Design review of a minibinder against a Halogeometricum cupin

A glycine in a loop of small residues is the most distinctive feature of this site: with no side chain, it leaves its backbone open to a partner. The target is a cupin from Halogeometricum, possibly one domain of the full protein, and the binder is a 92-residue minibinder. All structures here are computed, and every verdict on binding is a prediction drawn from a modelled interface rather than a measurement.

Target sequence: MSESQPKPVVKRAEDVEYGAVGAADGMSKGVLLDASDGAPNFAIRRFALDAGASVPKHTNEVEHEQYVLSGTYTVGIDDEEHEVSEGDSLLIPAGVVHWYRNESDEEGSFLCAVPNGDDSIELQEE

Starting binder: QSALEKLIKKLRKFVLRFLSRPESKKKLEDFLEKIRKGEDPNPVATIEFERNGKPQPPMIIRVNRDGNTVKVRVELDDDGEKIILTLTAELQ

Backbone model:
């Protein structure tokens, strides 16, 4: 029962490619490690929220676990708003409506771990 | 009637975020008119779009009428980000 072992990977920060998230205003995403690097179970992404950024209400088919790296911004989860800041951890279960707004004058950022699988963004009617 | 027009306004606003080509915008406007007329209960559009000049997989817009309910589902892949929008209107 032999299978190809994933090789160890160290990806340098400057080699991560960031791209704008088309459904959002002022959010960018960088995939740090995922299946294309040989990670079999989940992916780690880093998101940045520009000052004034907004992300509309949406759900995902998989849970998102987050750790705030920098800044202070608002996360809406269901009917509640939470101000989050560096060092906070969040769990957003699959199917739970959420949104983001960075009303500060500084960039916010967070790590996001998601299981491998269908991570579609389901936009909600306002 | 106003419920359908509200749905069409939302659909148009959302889709236009991604369109730059005049032919794609025309295709959208033609499709919105098809939805307004309602002669086809389940029309589908495939609309091409670009991001920074690079073609993306085409956007798919599906409409389904079930009794007095019209549902519109938009699916697109924008630079690897799969996005789904569902809109619903109840006809009078």
């Amino acid at each position: 029962m032999s299978e190809s072992q994933p090789k160890p990977v160290v990806k340098r920060a400057e080699d991560v490619e960031y791209g704008a998230v088309g459904a959002a205003d002022g959010m960018s995403k960088g995939v740090l490690l995922d299946a294309s690097d040989g990670a079999p179970n989940f992916a780690i992404r880093r998101f940045a929220l520009d000052a004034g950024a907004s992300v509309p209400k949406h759900t995902n088919e998989v849970e998102h676990e987050q750790y705030v790296l920098s800044g202070t911004y608002t996360v809406g989860i269901d009917d509640e708003e939470h101000e989050v800041s560096e060092g906070d951890s969040l769990l957003i279960p699959a199917g739970v409506v959420h949104w983001y707004r960075n009303e500060s004058d500084e960039e916010g950022s967070f790590l996001c771990a998601v299981p491998n699988g269908d991570d579609s963004i389901e936009l909600q009617e306002e | 009637q106003s419920a359908l027009e509200k749905l069409i306004k939302k659909l148009r606003k959302f889709v236009l975020r991604f369109l730059s080509r005049p032919e794609s915008k025309k295709k959208l406007e033609d499709f919105l008119e098809k939805i307004r007329k309602g002669e086809d209960p389940n029309p589908v559009a495939t609309i091409e779009f670009e991001r920074n000049g690079k073609p993306q997989p085409p956007m798919i817009i599906r409409v389904n009428r079930d009794g007095n309910t019209v549902k519109v589902r938009v699916e697109l892949d924008d630079d690897g980000e799969k996005i789904i929008l569902t809109l619903t209107a109840e006809l009078q």

The glycine is the target's G22. At the start, binder R17 and D78 hydrogen-bond to its backbone and F18 rests against it. Nearby, binder R17 forms a salt bridge with target D25, and binder R51 bonds to the backbone of target A20. The site also takes in a strand near the target's C terminus, where the binder's fourth strand pairs backbone to backbone with I121 and L123. Binder F14, I83 and L85 gather around that leucine, and binder K10 forms a salt bridge with target E125.

Round 1 tries I84→W, and predicted binding is equivalent to the starting design's. The tryptophan keeps the backbone pairing with target I121 and L123, still lies against E122, and adds packing and a hydrogen bond at S120. Next door, binder I83 trades target A23 for I121. The added contacts bring no net gain, and the mutation is not kept.

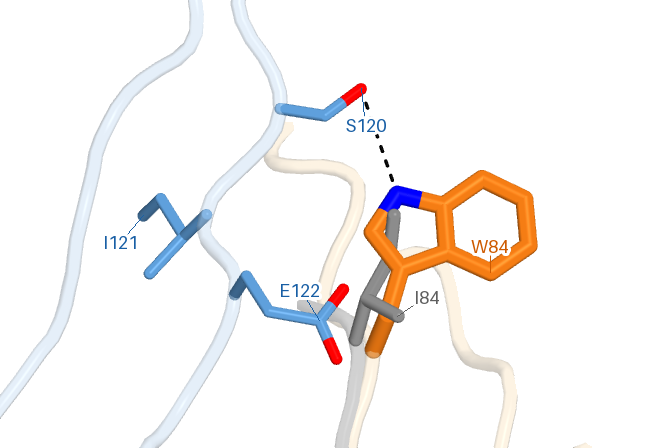
I84→W beside target S120, I121 and E122, with the old side chain gray, the new one orange and target residues blue. Throughout, dashed lines are the polar contacts of just the one model drawn; only those that persist from model to model count as bonds in the text.

With F14→V in round 2, the modelled association seems to hold. The phenylalanine in the binder's first helix leans on target L123, whereas valine only grazes it. That contact appears dispensable with valine here, but the starting design remains the running best.

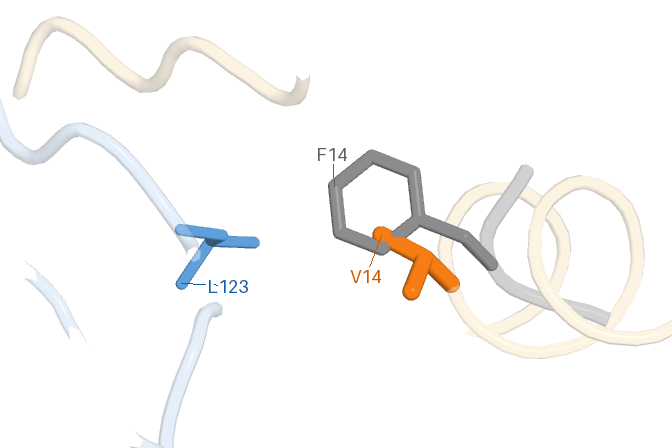
F14→V beside target L123.

In round 3, I83→M and I84→W together strengthen predicted binding. Binder residue 83 moves from target A23 and L123 to I121, while W84 covers S120, I121 and E122. Binder R17 and F18 now reach target A23, and binder E81 gains a salt bridge with target R45. Since W84 alone made no difference, the gain presumably comes from the flexible methionine or from the combination. Both are carried forward.

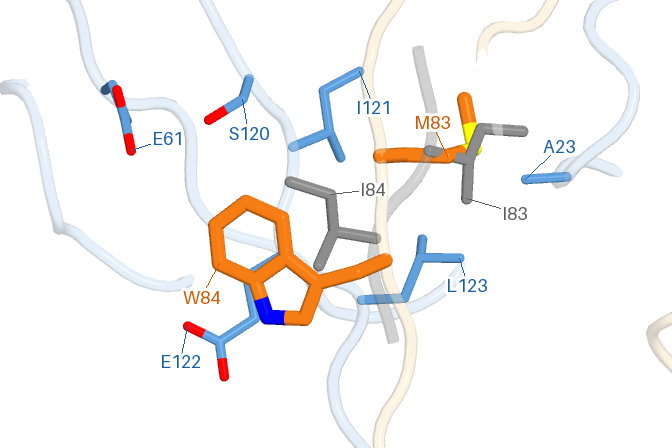
I83→M and I84→W with target A23, E61 and S120 through L123.

Round 4's E81→N variant is predicted to bind more strongly than the running best. The glutamate forms salt bridges with target K29 and R45 and touches I121, but also lies near the like charge of target D119. Asparagine retains only a hydrogen bond to K29, while binder M83 picks up target A23. Relief from repulsion may outweigh the lost salt bridges. N81 is kept.

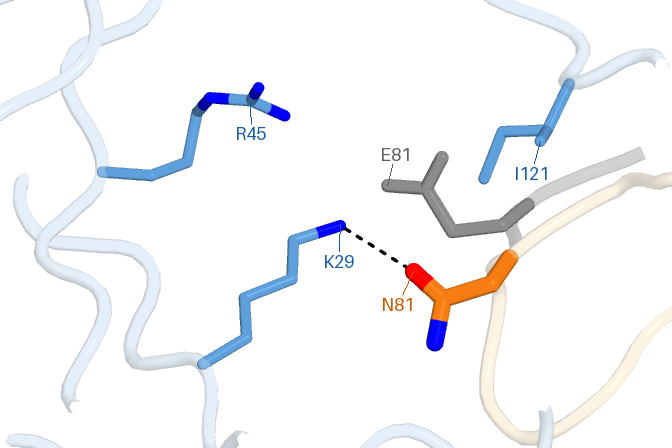
E81→N among target K29, R45 and I121.

The computed effect of K82→R in round 5 is binding comparable to the running best. Arginine preserves the backbone bond to target I121 and adds a salt bridge with D118 and a hydrogen bond to S120. Such polar contacts may only repay the cost of shedding water. K82 stays.

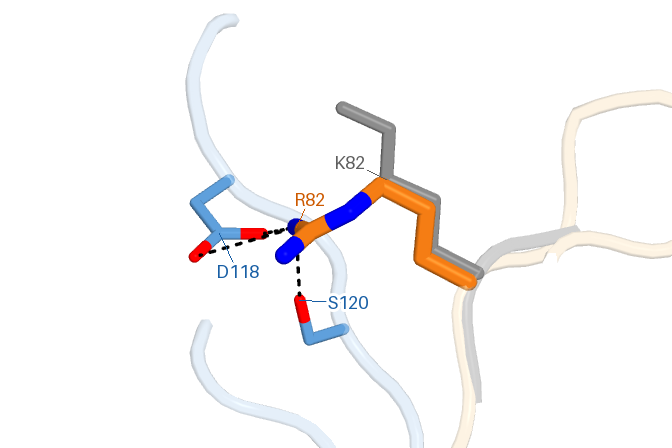
K82→R near target D118 and S120.

Round 6 makes F18→A, and the predicted consequence is greatly weakened binding. The phenylalanine lies over target G22 and A23; with alanine, the model finds no reliable placement for the binder. A broad ring plausibly suits a loop with so little side chain of its own, and a methyl group cannot cover the same surface.

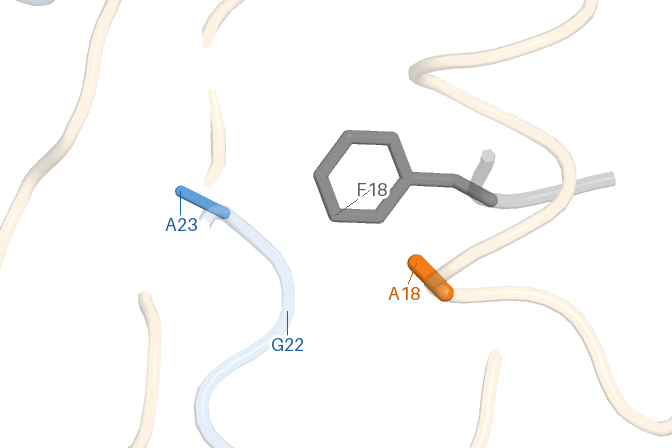
F18→A at target G22 and A23.

Round 7, T86→R, comes out worse than the running best in the model. Threonine only brushes target E125, and arginine only brushes E122 and E125. No salt bridge forms despite the opposite charges, and these faint contacts do not explain the decline.

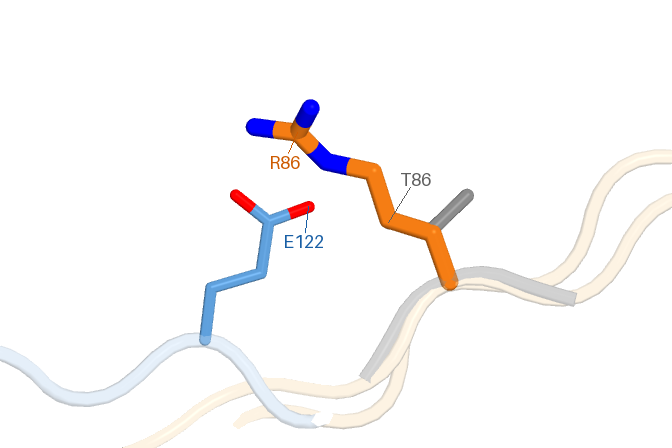
T86→R near target E122.

With F14→M in round 8, the predicted association deteriorates sharply. The phenylalanine rests on target L123, but the methionine variant cannot be placed with confidence. Valine was tolerated in the starting design while scarcely reaching L123, so losing that contact is an insufficient explanation, and the cause remains unclear.

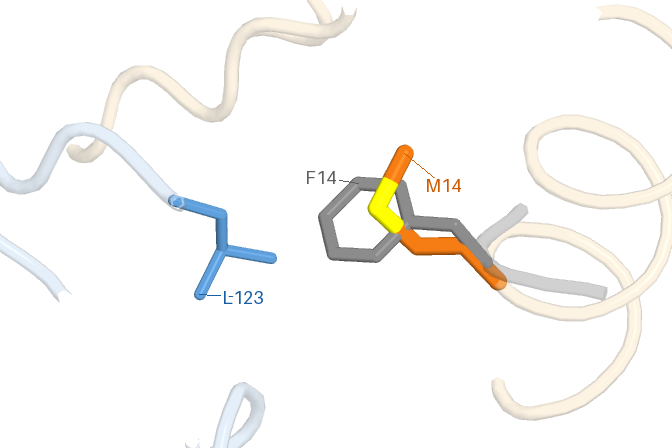
F14→M beside target L123.

R51→Y, in round 9, weakens predicted binding. Tyrosine in this binder loop hydrogen-bonds to the backbone of target A20 just as arginine does, but binder D78 loses its bond to target G22. The bulky ring may disturb how its neighbours meet the target loop.

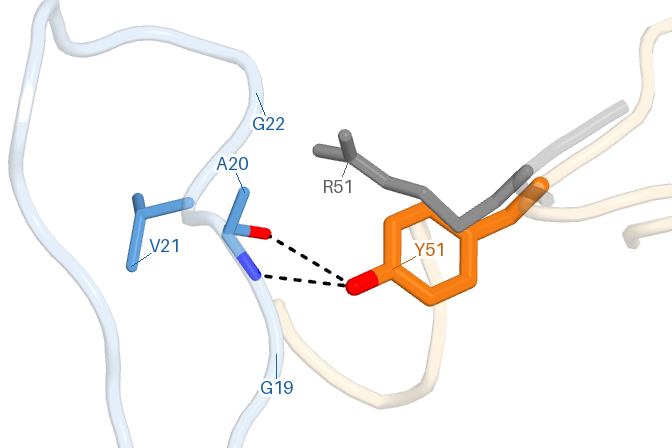
R51→Y against target G19, A20, V21 and G22.

Round 10 combines D78→G and K82→Y, and the variant is expected to bind far less strongly than the running best. No dependable arrangement of the complex emerges. Glycine removes the carboxylate that bonds to the backbone of target G22, while tyrosine replaces a binder residue that pairs with target I121 through its main chain. The former is an obvious suspect, but the pair cannot be separated here.

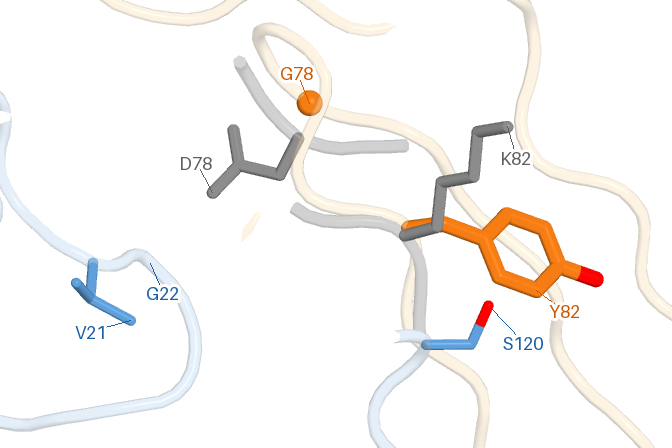
D78→G and K82→Y laid onto the earlier design's pose, with target V21, G22 and S120.

In round 11, the modelled effect of K10→M with R17→Y is much reduced engagement, again with no trustworthy placement. Binder K10 pairs with target E125. Binder R17 pairs with target D25, bonds to the backbone of G22 and A24, and rests on A23. Neither replacement can form a salt bridge, which may account for the loss, though the share of each is unknown.

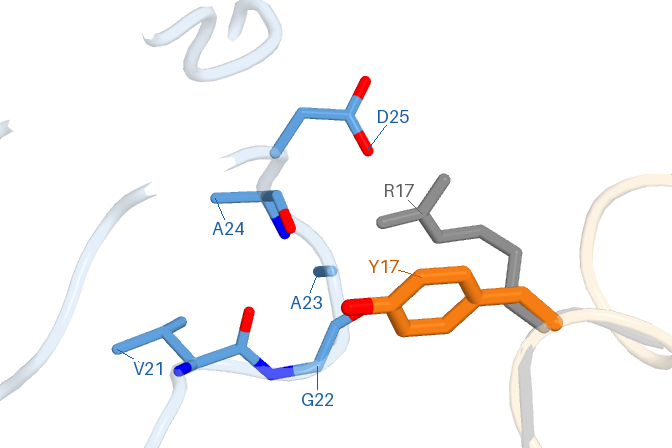
R17→Y laid onto the earlier design's pose, with target V21 through D25.

Round 12 joins K9→E to the reversion M83→I, and the predicted consequence is weakened binding. Binder position 9 makes no lasting target contact either way. Isoleucine contacts target I121 and L123 rather than A23 and I121, and binder R17 and F18 also lose A23. New contacts from binder R73 and T86 to target E122, and from binder K82 to target S120, do not compensate. This fits a role for methionine near A23, although K9→E could also contribute.

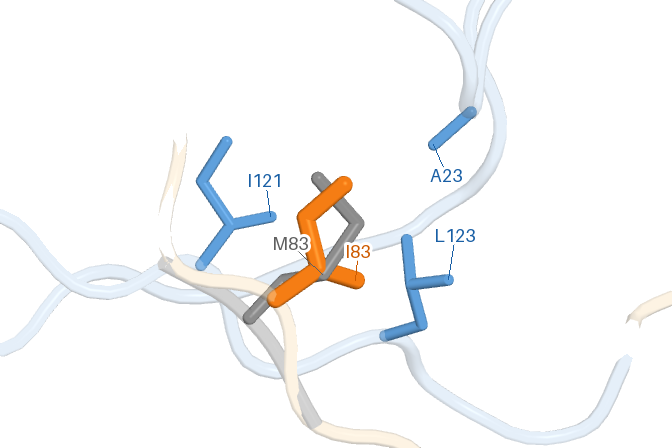
M83→I among target A23, I121 and L123.

Round 13, L87→R, is predicted to be far worse than the running best. Both side chains lie against target E125, and arginine adds a hydrogen bond to the backbone of Q124 but no salt bridge, while binder R17 loses touch with target A23. These small changes hardly explain so large a drop; a charge may fit poorly where the binder had a hydrophobic residue.

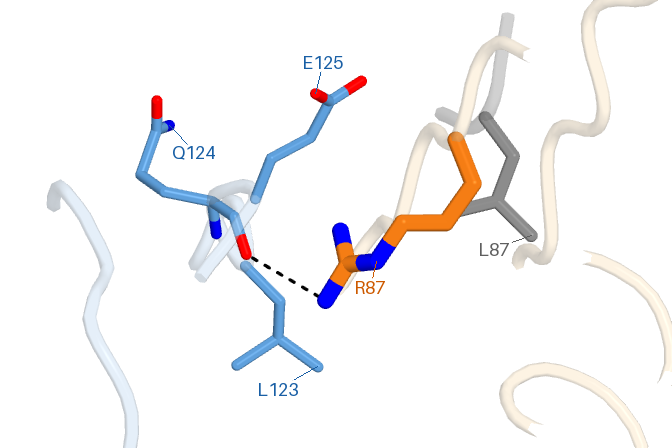
L87→R beside target L123, Q124 and E125.

With F18→S in round 14, the computed association falls off steeply. As with alanine, the ring covering target G22 and A23 is gone and the binder's position becomes uncertain. Both small replacements fare badly, polar or not, which suggests that this spot needs a large covering surface.

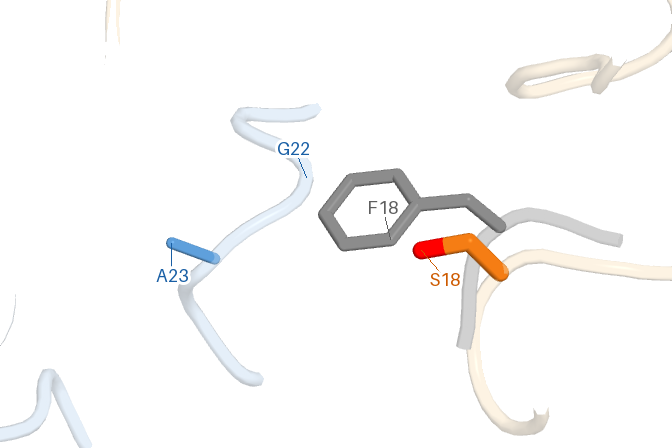
F18→S at target G22 and A23.

R51→V, in round 15, strengthens predicted binding. Valine gives up the hydrogen bond to target A20 and barely reaches that residue. Binder N52 takes over the bond and settles against target G19, while binder D78 now packs against target G22. Taken with the tyrosine result, this suggests that a compact residue at 51 lets its neighbours approach the loop. V51 joins the running best.

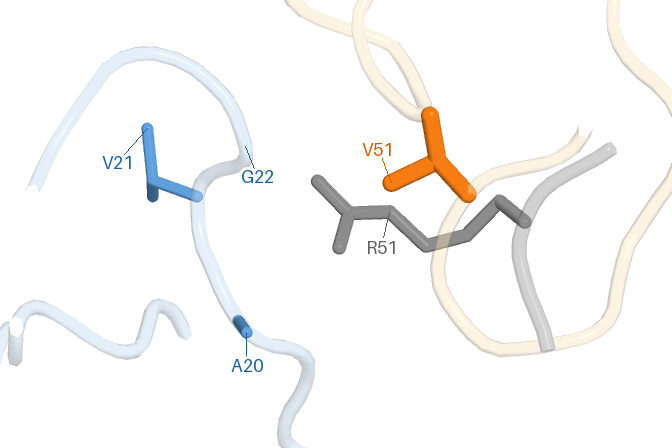
R51→V beside target A20, V21 and G22.

Round 16's D78→Q variant is expected to bind much less strongly than the running best. Aspartate bonds to the backbone of target G22 and A23, whereas the longer glutamine bonds to A20 and G22. Binder F18 loses target A23, and binder N52 loses its contact with target G19 and its bond to A20. A short carboxylate, well suited to backbone NH groups, seems to fit this loop better.

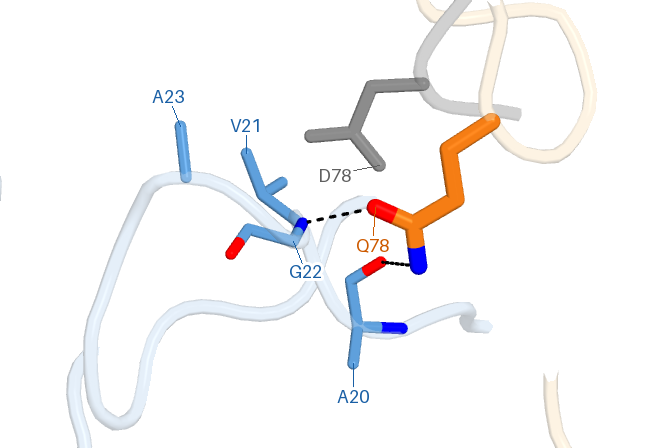
D78→Q against target A20, V21, G22 and A23.

In round 17, the predicted effect of L85→T is greatly reduced engagement. Leucine packs against target L123; with threonine the binder shifts, and the new residue only skims target K57 and H58. Binder N52 loses its contact with target G19 and its bond to A20, and binder D78 stops packing against target G22. The leucine-to-leucine contact probably helps hold the whole binder in place.

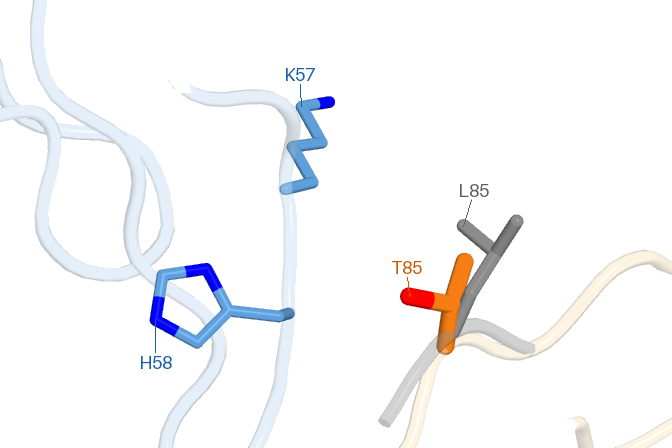
L85→T with target K57 and H58, the old binder laid onto the new pose.

Round 18 pairs N52→Q with T86→K, and the computed consequence is greatly weakened binding. Glutamine retains the packing and backbone bond at target A20 but loses G19. Lysine, like the earlier arginine, makes only glancing contact with target E122 and E125. Either the longer amide or the added charge could be responsible.

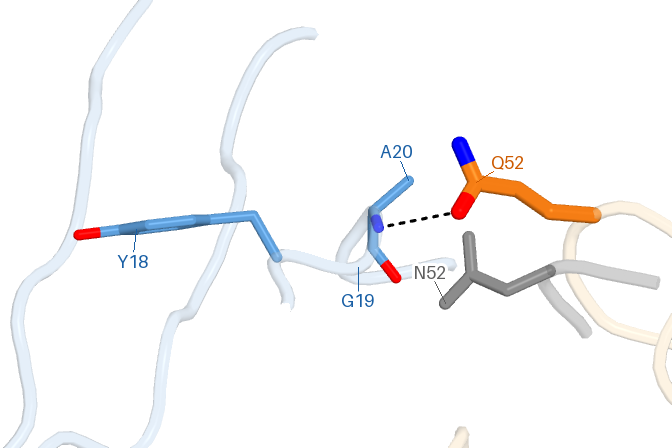
N52→Q beside target Y18, G19 and A20.

Round 19, D78→V, is far worse than the running best in the model. Valine touches target A20 and G22 but cannot make the aspartate's hydrogen bonds. Binder R17 swaps its bonds to target G22 and A24 for one to A23, binder D79 and N81 bond to target A20, and binder N52 loses target G19. As with glutamine, the rearranged contacts appear to be a poor substitute for those around aspartate.

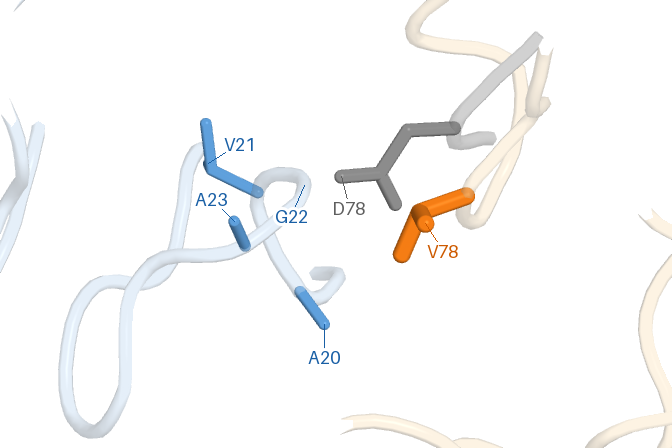
D78→V against target A20, V21, G22 and A23.

The overall best is the round 15 design, carrying R51→V, E81→N, I83→M and I84→W. It is predicted to bind far better than the start, with a confidently modelled interface.

Final binder: QSALEKLIKKLRKFVLRFLSRPESKKKLEDFLEKIRKGEDPNPVATIEFEVNGKPQPPMIIRVNRDGNTVKVRVELDDDGNKMWLTLTAELQ

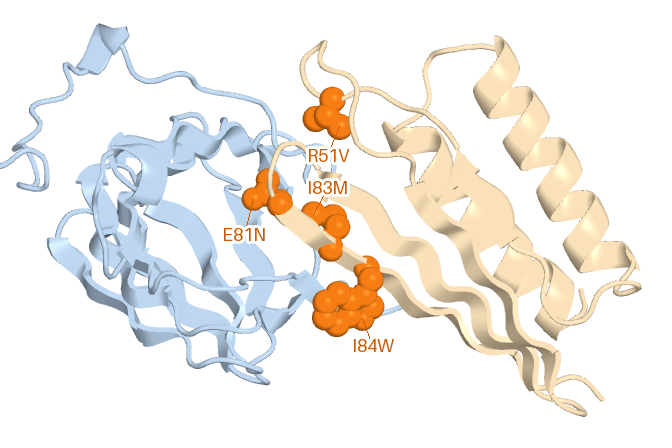
The final complex, with the target pale blue, the binder pale orange and the side chains that differ from the start as orange spheres.

At the target's G19 to D25 loop, the predictions favor a binder that covers the backbone and satisfies its polar groups. That means a broad ring at binder position 18, a short carboxylate at 78, and a compact residue at 51 that leaves room for N52. Binder R17 and K10, facing target D25 and E125, are worth retaining, though they were only changed together.

Along the target's I121 to L123 strand, the predictions favor backbone pairing through binder positions 82 and 84, with methionine at 83 beside tryptophan at 84, leucine at 85 and 87, and a neutral amide at 81 near target K29 and D119. They argue against small residues at 18, glutamine or valine at 78, tyrosine at 51, methionine at 14 and threonine at 85. They also give no support to adding positive charge simply because the target's tail is acidic: arginine brings no predicted gain at 82 and a predicted loss at 86 and 87.